Mutating a minibinder against a LytTR family DNA-binding domain

The target was a LytTR family DNA-binding domain-containing protein from Lactobacillaceae.

Target sequence: MVQIDQIIAIEVFENELTIYTHEKIYRLRGQLKKMTERINDGNFVQISKNTVINLNHLDSLETAFSGNMTAFLTDDLKFSVSRKYLTELKGQLGM

Starting binder sequence: MSEEERELRRAFRAMARLLFRQVERRLEEARSRGASSEAIRRIYRKGRRLYRGLARWFWAALSQ

Backbone model:
């Protein structure tokens, strides 16, 4: 069983979840929404259509050439933050 | 102000609130554990660093 504090980030592609942890990368079938609900932890934030990150593992935010923000996490992981996605999630972010 | 600028400001505020809430959660957890002053200071320092990266992104985006 993977402990929640070990989870750095979660991605989904065609109903396959990739769970990044310090020790290992897990792959399983599933939906990002259901996995996030099961974790039920406010530190897990969806930053694009396909990516959830654990804010406890967030190291820095930098600007990408595209104009999007890049989130740098532990273990040299990085993910693009969707500007449009953040503005469309206003209700989910409690704004 | 343009609609593009309004959207950018909304994204900035959304992310800033997430960062502030995360700092608040970490401080609460640290205090309940009796964390050292150095540990508390690290939480503030990291929060400030993240906010500065967000602000740099925001100003760069406004320049385009």
């Amino acid at each position: 069983m993977v402990q929640i504090d070990q989870i750095i980030a979660i991605e989904v592609f065609e109903n396959e979840l990739t769970i990044y942890t310090h020790e290992k990368i897990y792959r399983l079938r599933g939906q990002l929404k259901k996995m996030t609900e099961r974790i039920n932890d406010g530190n897990f934030v969806q930053i694009s259509k396909n990516t959830v990150i654990n804010l406890n593992h967030l190291d820095s935010l930098e600007t990408a050439f595209s104009g999007n923000m890049t989130a740098f996490l532990t273990d040299d992981l990085k993910f693009s933050v969707s500007r449009k996605y953040l503005t469309e999630l206003k209700g989910q972010l409690g704004m | 102000m343009s609609e593009e600028e309004r959207e950018l400001r909304r994204a900035f505020r959304a992310m800033a609130r997430l960062l502030f809430r995360q700092v608040e959660r970490r401080l609460e957890e640290a205090r309940s554990r009796g964390a050292s002053s150095e540990a508390i200071r690290r939480i503030y320092r990291k929060g400030r660093r993240l906010y500065r990266g967000l602000a740099r992104w925001f100003w760069a985006a406004l320049s385009q």

Nothing here was measured experimentally; all structures and effects on binding were computational predictions.

Round 1 applied M15Q to the starting design, which served as the reference, the best design so far. M15, in the binder's first helix, lay against target L61. Computed binding went down sharply, and the variant could not be placed reliably on the target. Glutamine is close to methionine in size, so the likely problem was a polar amide in a hydrophobic contact.

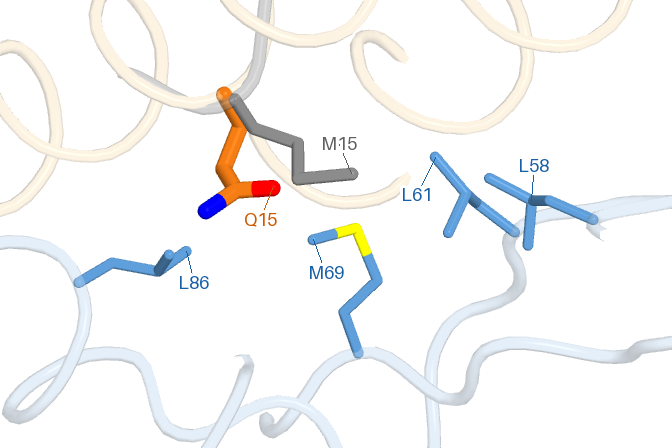
M15Q is overlaid on the reference pose, with the old side chain in gray, the new one in orange and target L58, L61, M69 and L86 in blue. Each close-up shows one of several predicted models, with close polar atoms joined by dashes; the discussion ignores those that don't recur across predictions.

Round 2 tested L54S in the second helix, where the leucine touched target M69. The variant scored far below the reference and had no well-defined binding mode. Small, polar serine probably left the space beside the methionine unfilled.

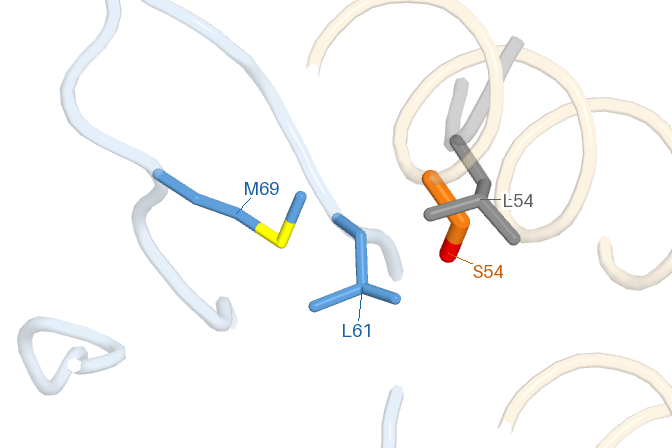
L54S is shown with target L61 and M69.

In round 3, L50N replaced a second-helix leucine that rested on target L58 and S60. The mutation was predicted to be severely damaging, leaving the binder's position uncertain. Asparagine roughly retains the shape of leucine, which suggested that nonpolar character mattered here.

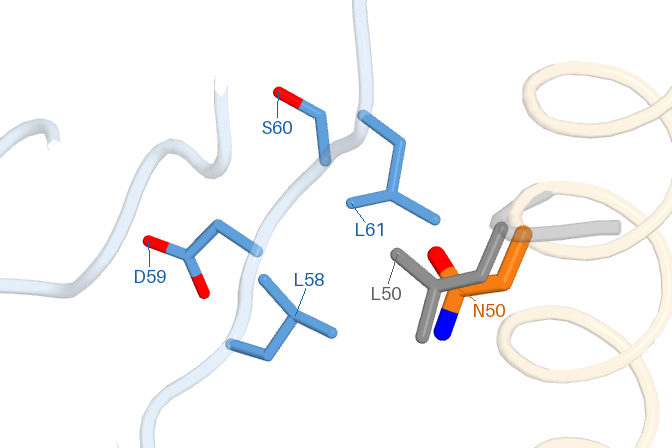
L50N is overlaid on the reference pose beside target L58, D59, S60 and L61.

Round 4 introduced R25P into the first helix. The arginine lay against target G42 and N43, hydrogen bonding to N43 and to the backbone of G42. The variant underperformed in silico. P25 made no persistent contact, although binder L18 gained one with target L89. Both the lost hydrogen bonds and proline's tendency to distort a helix may have contributed.

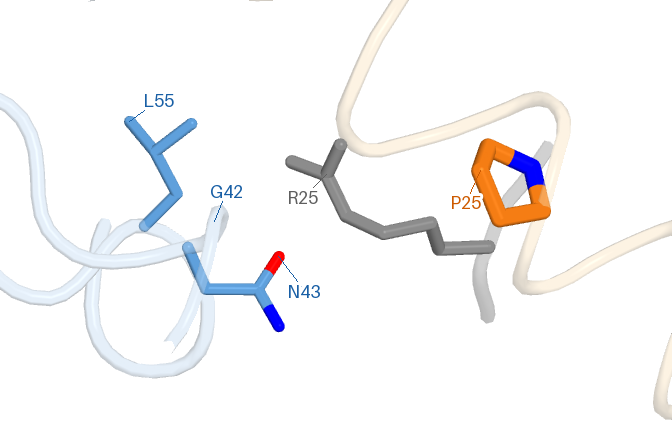
R25P is shown with target G42, N43 and L55.

Round 5 combined L18K, R26W and R49H. In the first helix, L18 contacted target V45 and R26 grazed target N56; in the second, R49 hydrogen bonded to the backbone of target D59. Together the mutations were expected to reduce affinity greatly, and no dependable complex emerged. A charged lysine in a hydrophobic contact was a plausible cause, but the effects could not be separated.

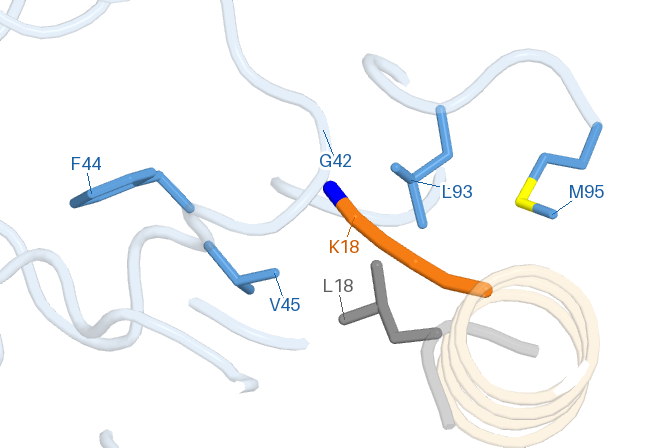
L18K is shown with target G42, F44, V45, L93 and M95.

Round 6 made R49E alone, replacing the arginine that bonded to the backbone of target D59. Computed binding dropped steeply, and the binder had no clear placement. Glutamate cannot donate a side-chain hydrogen bond to a backbone carbonyl, and the acidic D59 may also have repelled it.

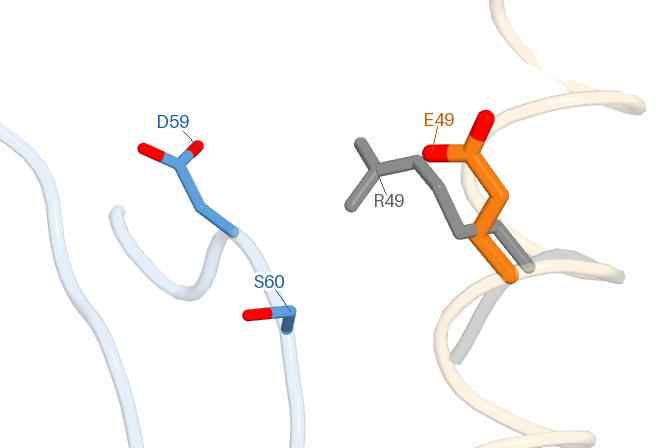
R49E is shown with target D59 and S60.

Round 7 returned to the leucine resting on target L58 and S60, this time with L50Y. The variant scored far below the reference, without a trustworthy arrangement of the chains. Tyrosine was probably too bulky, so together with L50N the result pointed to limits on both size and polarity.

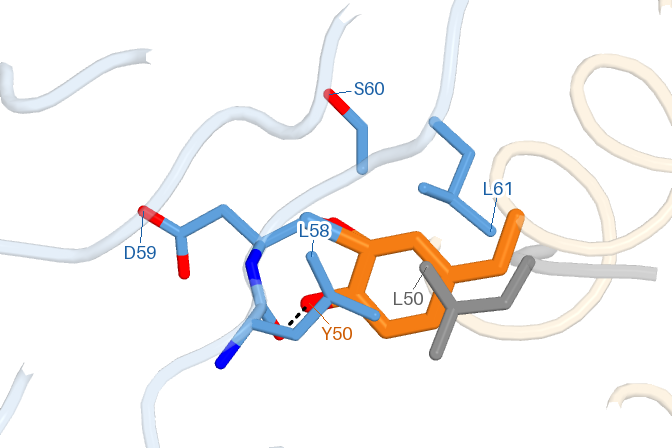
L50Y is shown with target L58, D59, S60 and L61.

Round 8 brought together Q22E, R25A and R26Q in the first helix. Q22 touched target L55 and hydrogen bonded to target N56, R25 bonded to target G42 and N43, and R26 brushed N56. The combination was predicted to be highly damaging, and its contacts could not be assigned. Removing two arginines while adding an acid may have disrupted this polar patch, though no single mutation could be blamed.

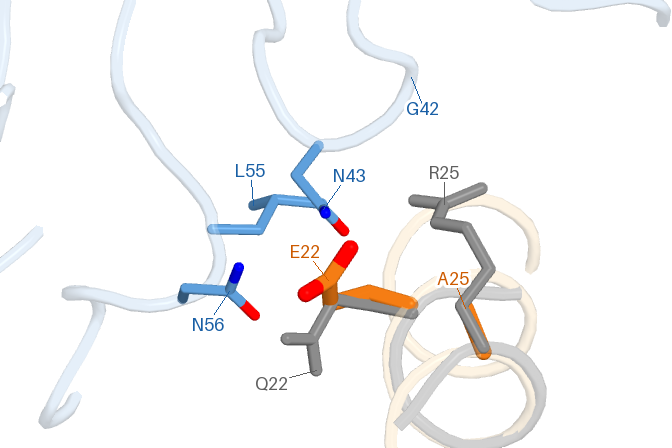
R25A and Q22E are overlaid on the reference pose near target G42, N43, L55 and N56.

In round 9, Q22N shortened the side chain that met target L55 and N56 by one methylene group. The variant outperformed the starting design in silico. N22 kept the contact with L55 and the hydrogen bond to N56, and also bonded to target N43. The shorter amide apparently sat well between the target's asparagines, perhaps with less flexibility to lose on binding. The Q22N design became the reference.

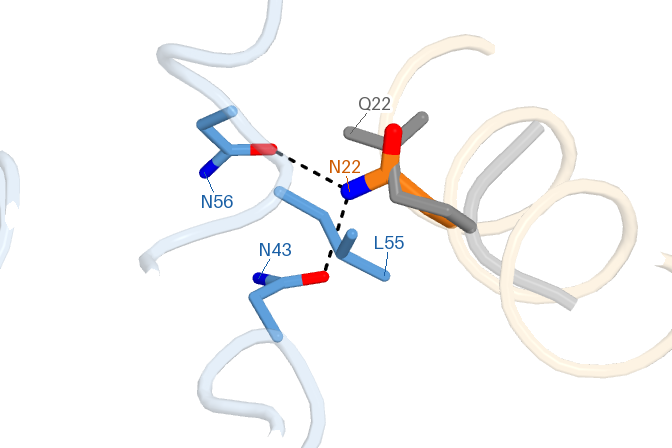
Q22N is shown with target N43, L55 and N56.

Round 10 tested R56M, at a second-helix arginine that formed a salt bridge with target E62. Computed binding was essentially unchanged, and the mutation was not kept. M56 only skimmed target T63. The salt bridge seemed to add little, as is common for ion pairs exposed to water.

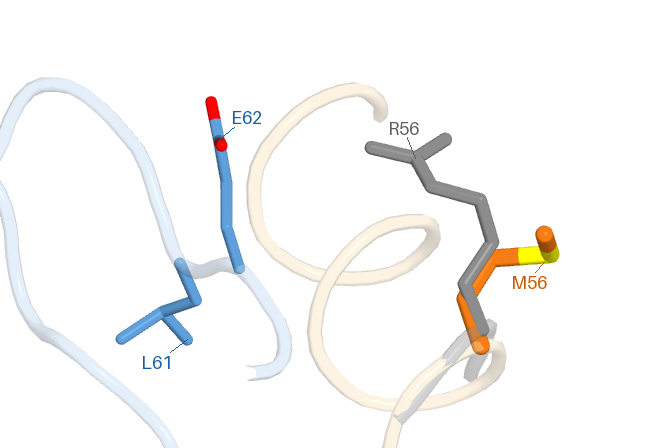
R56M is shown with target L61 and E62.

Round 11 made N22I, replacing the asparagine that bonded to target N43 and N56 and touched L55. This was expected to reduce affinity substantially. I22 still touched L55 but lost the hydrogen bonds. Elsewhere, binder L18 gained a contact with target L55, binder L19 met target L61, and binder R26 bonded to the L55 backbone. These gains evidently did not compensate, suggesting that position 22 mattered mainly for its well-placed amide.

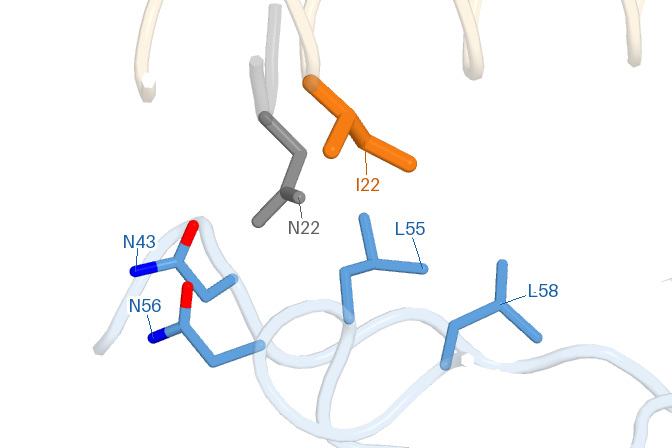
N22I is shown with target N43, L55, N56 and L58.

Round 12 combined M15Q, R26I and R49E. In the reference, M15 lay against target L61 and L86, R26 grazed target N56, and R49 bonded to the backbone of target D59. The variant underperformed by a wide margin in silico. The binder adopted a different pose in which none of the new residues held a lasting contact. M15Q and R49E had each been damaging alone, and N22 apparently could not offset them.

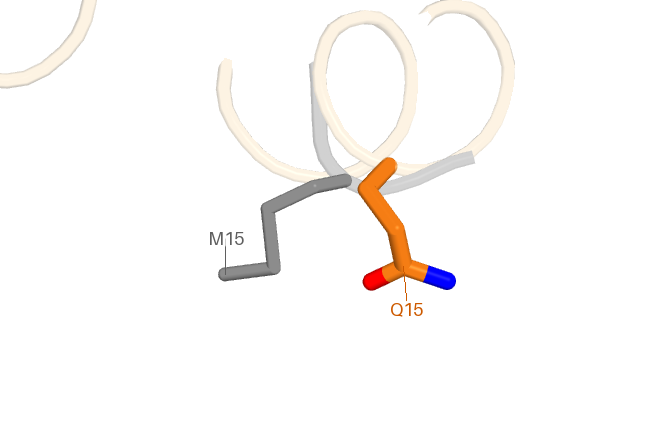
M15Q is shown with the old binder overlaid on the new pose and no target residue close enough to draw.

Round 13 tried R25Q at the arginine that bonded to target N43 and the G42 backbone. The mutation was predicted to be tolerated, with no real gain, so the reference stood. Q25 retained only the bond to N43. Binder A11 and L18 gained contacts with target L86 and L89, respectively, binder R26 bonded to the backbone of target N56, and binder W57 lost touch with target T63. Unlike proline, glutamine suits a helix and could still reach N43, which may have been enough.

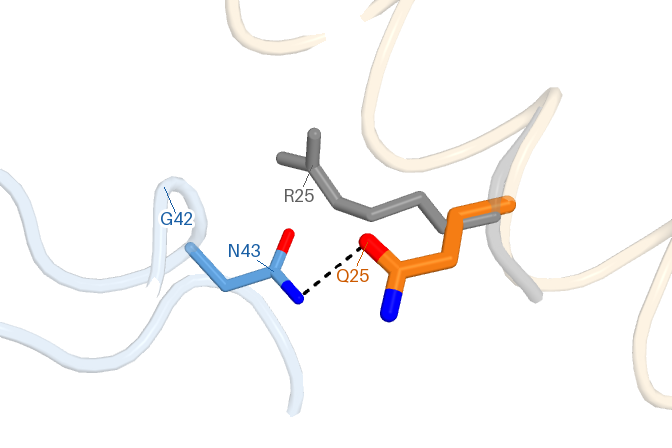
R25Q is shown with target G42 and N43.

In round 14, R10Y replaced a first-helix arginine lying against target T87. The variant scored about level with the reference and was set aside. Y10 touched target T87 and K90, and binder A11 reached target L86. The added contacts brought no predicted benefit, for reasons the structure did not reveal.

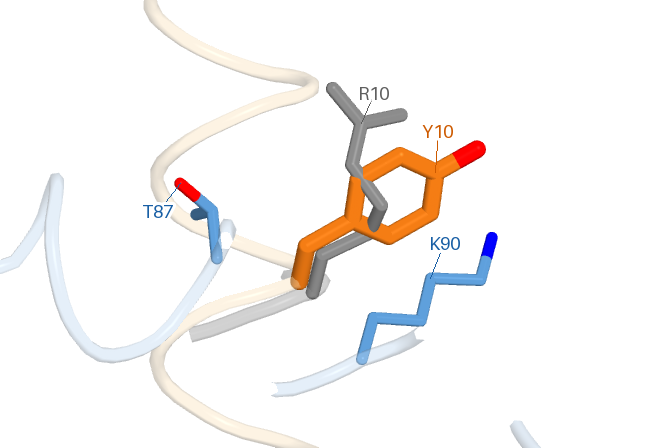
R10Y is shown with target T87 and K90.

Round 15 combined A11I, M15L and L50V. A11, in the first helix, touched target R83, while M15 met target L61 and L86, and L50 met target L58 and S60. Computed binding went up, and all three mutations joined Q22N in the new reference. I11 lay against target L86 and T87, L15 against L86, and V50 against target L58 and L61. Binder E7 and R49 gained contacts with target T87 and S60, respectively, and binder K46 shifted its hydrogen bond from the backbone of target L58 to that of N56. Reshaping these side chains while keeping them nonpolar probably improved the fit, but none could be credited individually.

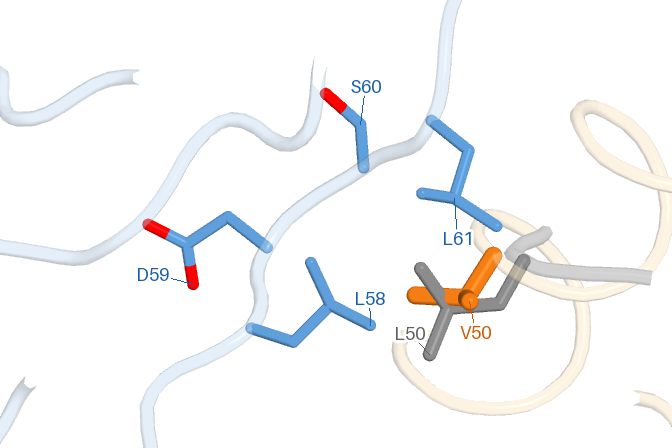
L50V is shown with target L58, D59, S60 and L61.

Round 16 applied L15P to the newly installed leucine, which contacted target L86. The mutation was predicted to be very damaging, and no reliable binding geometry was found. Proline lacks the backbone NH needed within a helix, so it probably disturbed the first helix as well as the hydrophobic contact.

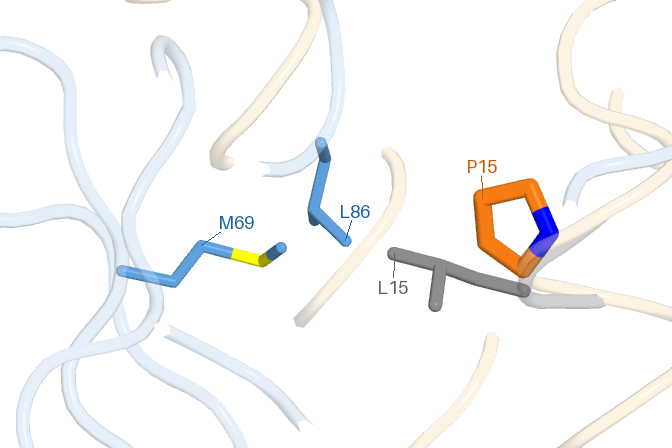
L15P is overlaid on the reference pose near target M69 and L86.

Round 17 tested R10F, V50H and A61D. In the reference, R10 touched target M95, V50 sat against target L58 and L61, and A61, in the second helix, just reached target R83. The variant scored far below the reference, and its placement was unresolved. A larger, polar histidine at position 50 echoed the earlier losses there, although the other mutations may also have contributed.

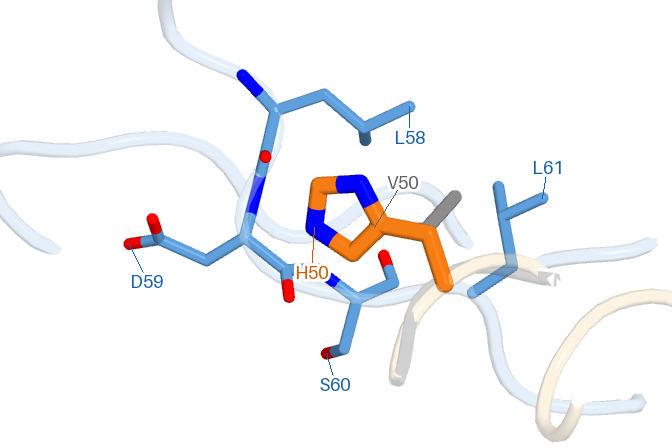
V50H is overlaid on the reference pose beside target L58, D59, S60 and L61.

The best design overall was that of round 15, carrying A11I, M15L, Q22N and L50V. It scored far above the starting design, and its interface was predicted with confidence.

Final binder sequence: MSEEERELRRIFRALARLLFRNVERRLEEARSRGASSEAIRRIYRKGRRVYRGLARWFWAALSQ

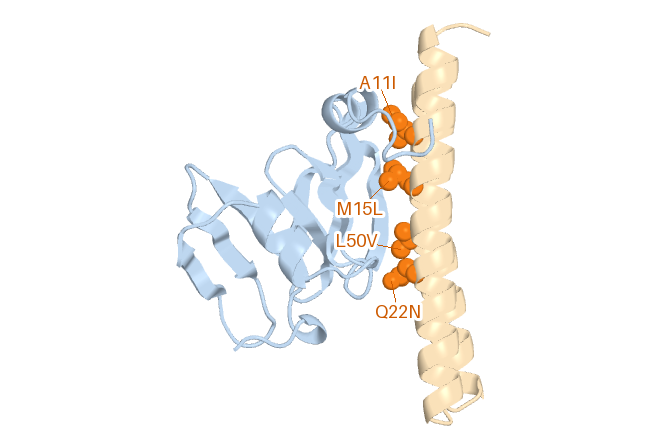
The final complex is shown with the target in pale blue, the binder in pale orange and the side chains changed from the start as orange spheres.

For this target, the predictions favored two intact helices presenting a nonpolar face. Binder I11 and L15 met target L86, V50 met target L58 and L61, and L54 met target M69. Single mutations gave the clearest support at positions 15, 50 and 54: methionine or leucine suited 15, leucine or valine suited 50, and leucine suited 54. Binder L18, against target V45, and W57, against target M69 and R83, extended this face but were never mutated alone.

Among the polar contacts, the predictions favored asparagine at binder position 22, linking target N43 and N56, arginine or glutamine at 25 to reach N43, and arginine at 49 beside target D59. Binder positions 10 and 56 were more permissive, accepting tyrosine and methionine, respectively. The changes to avoid were polar residues on the nonpolar face, a bulky ring at 50, an acid at 49, a hydrophobic replacement for the amide at 22, and proline within the first helix.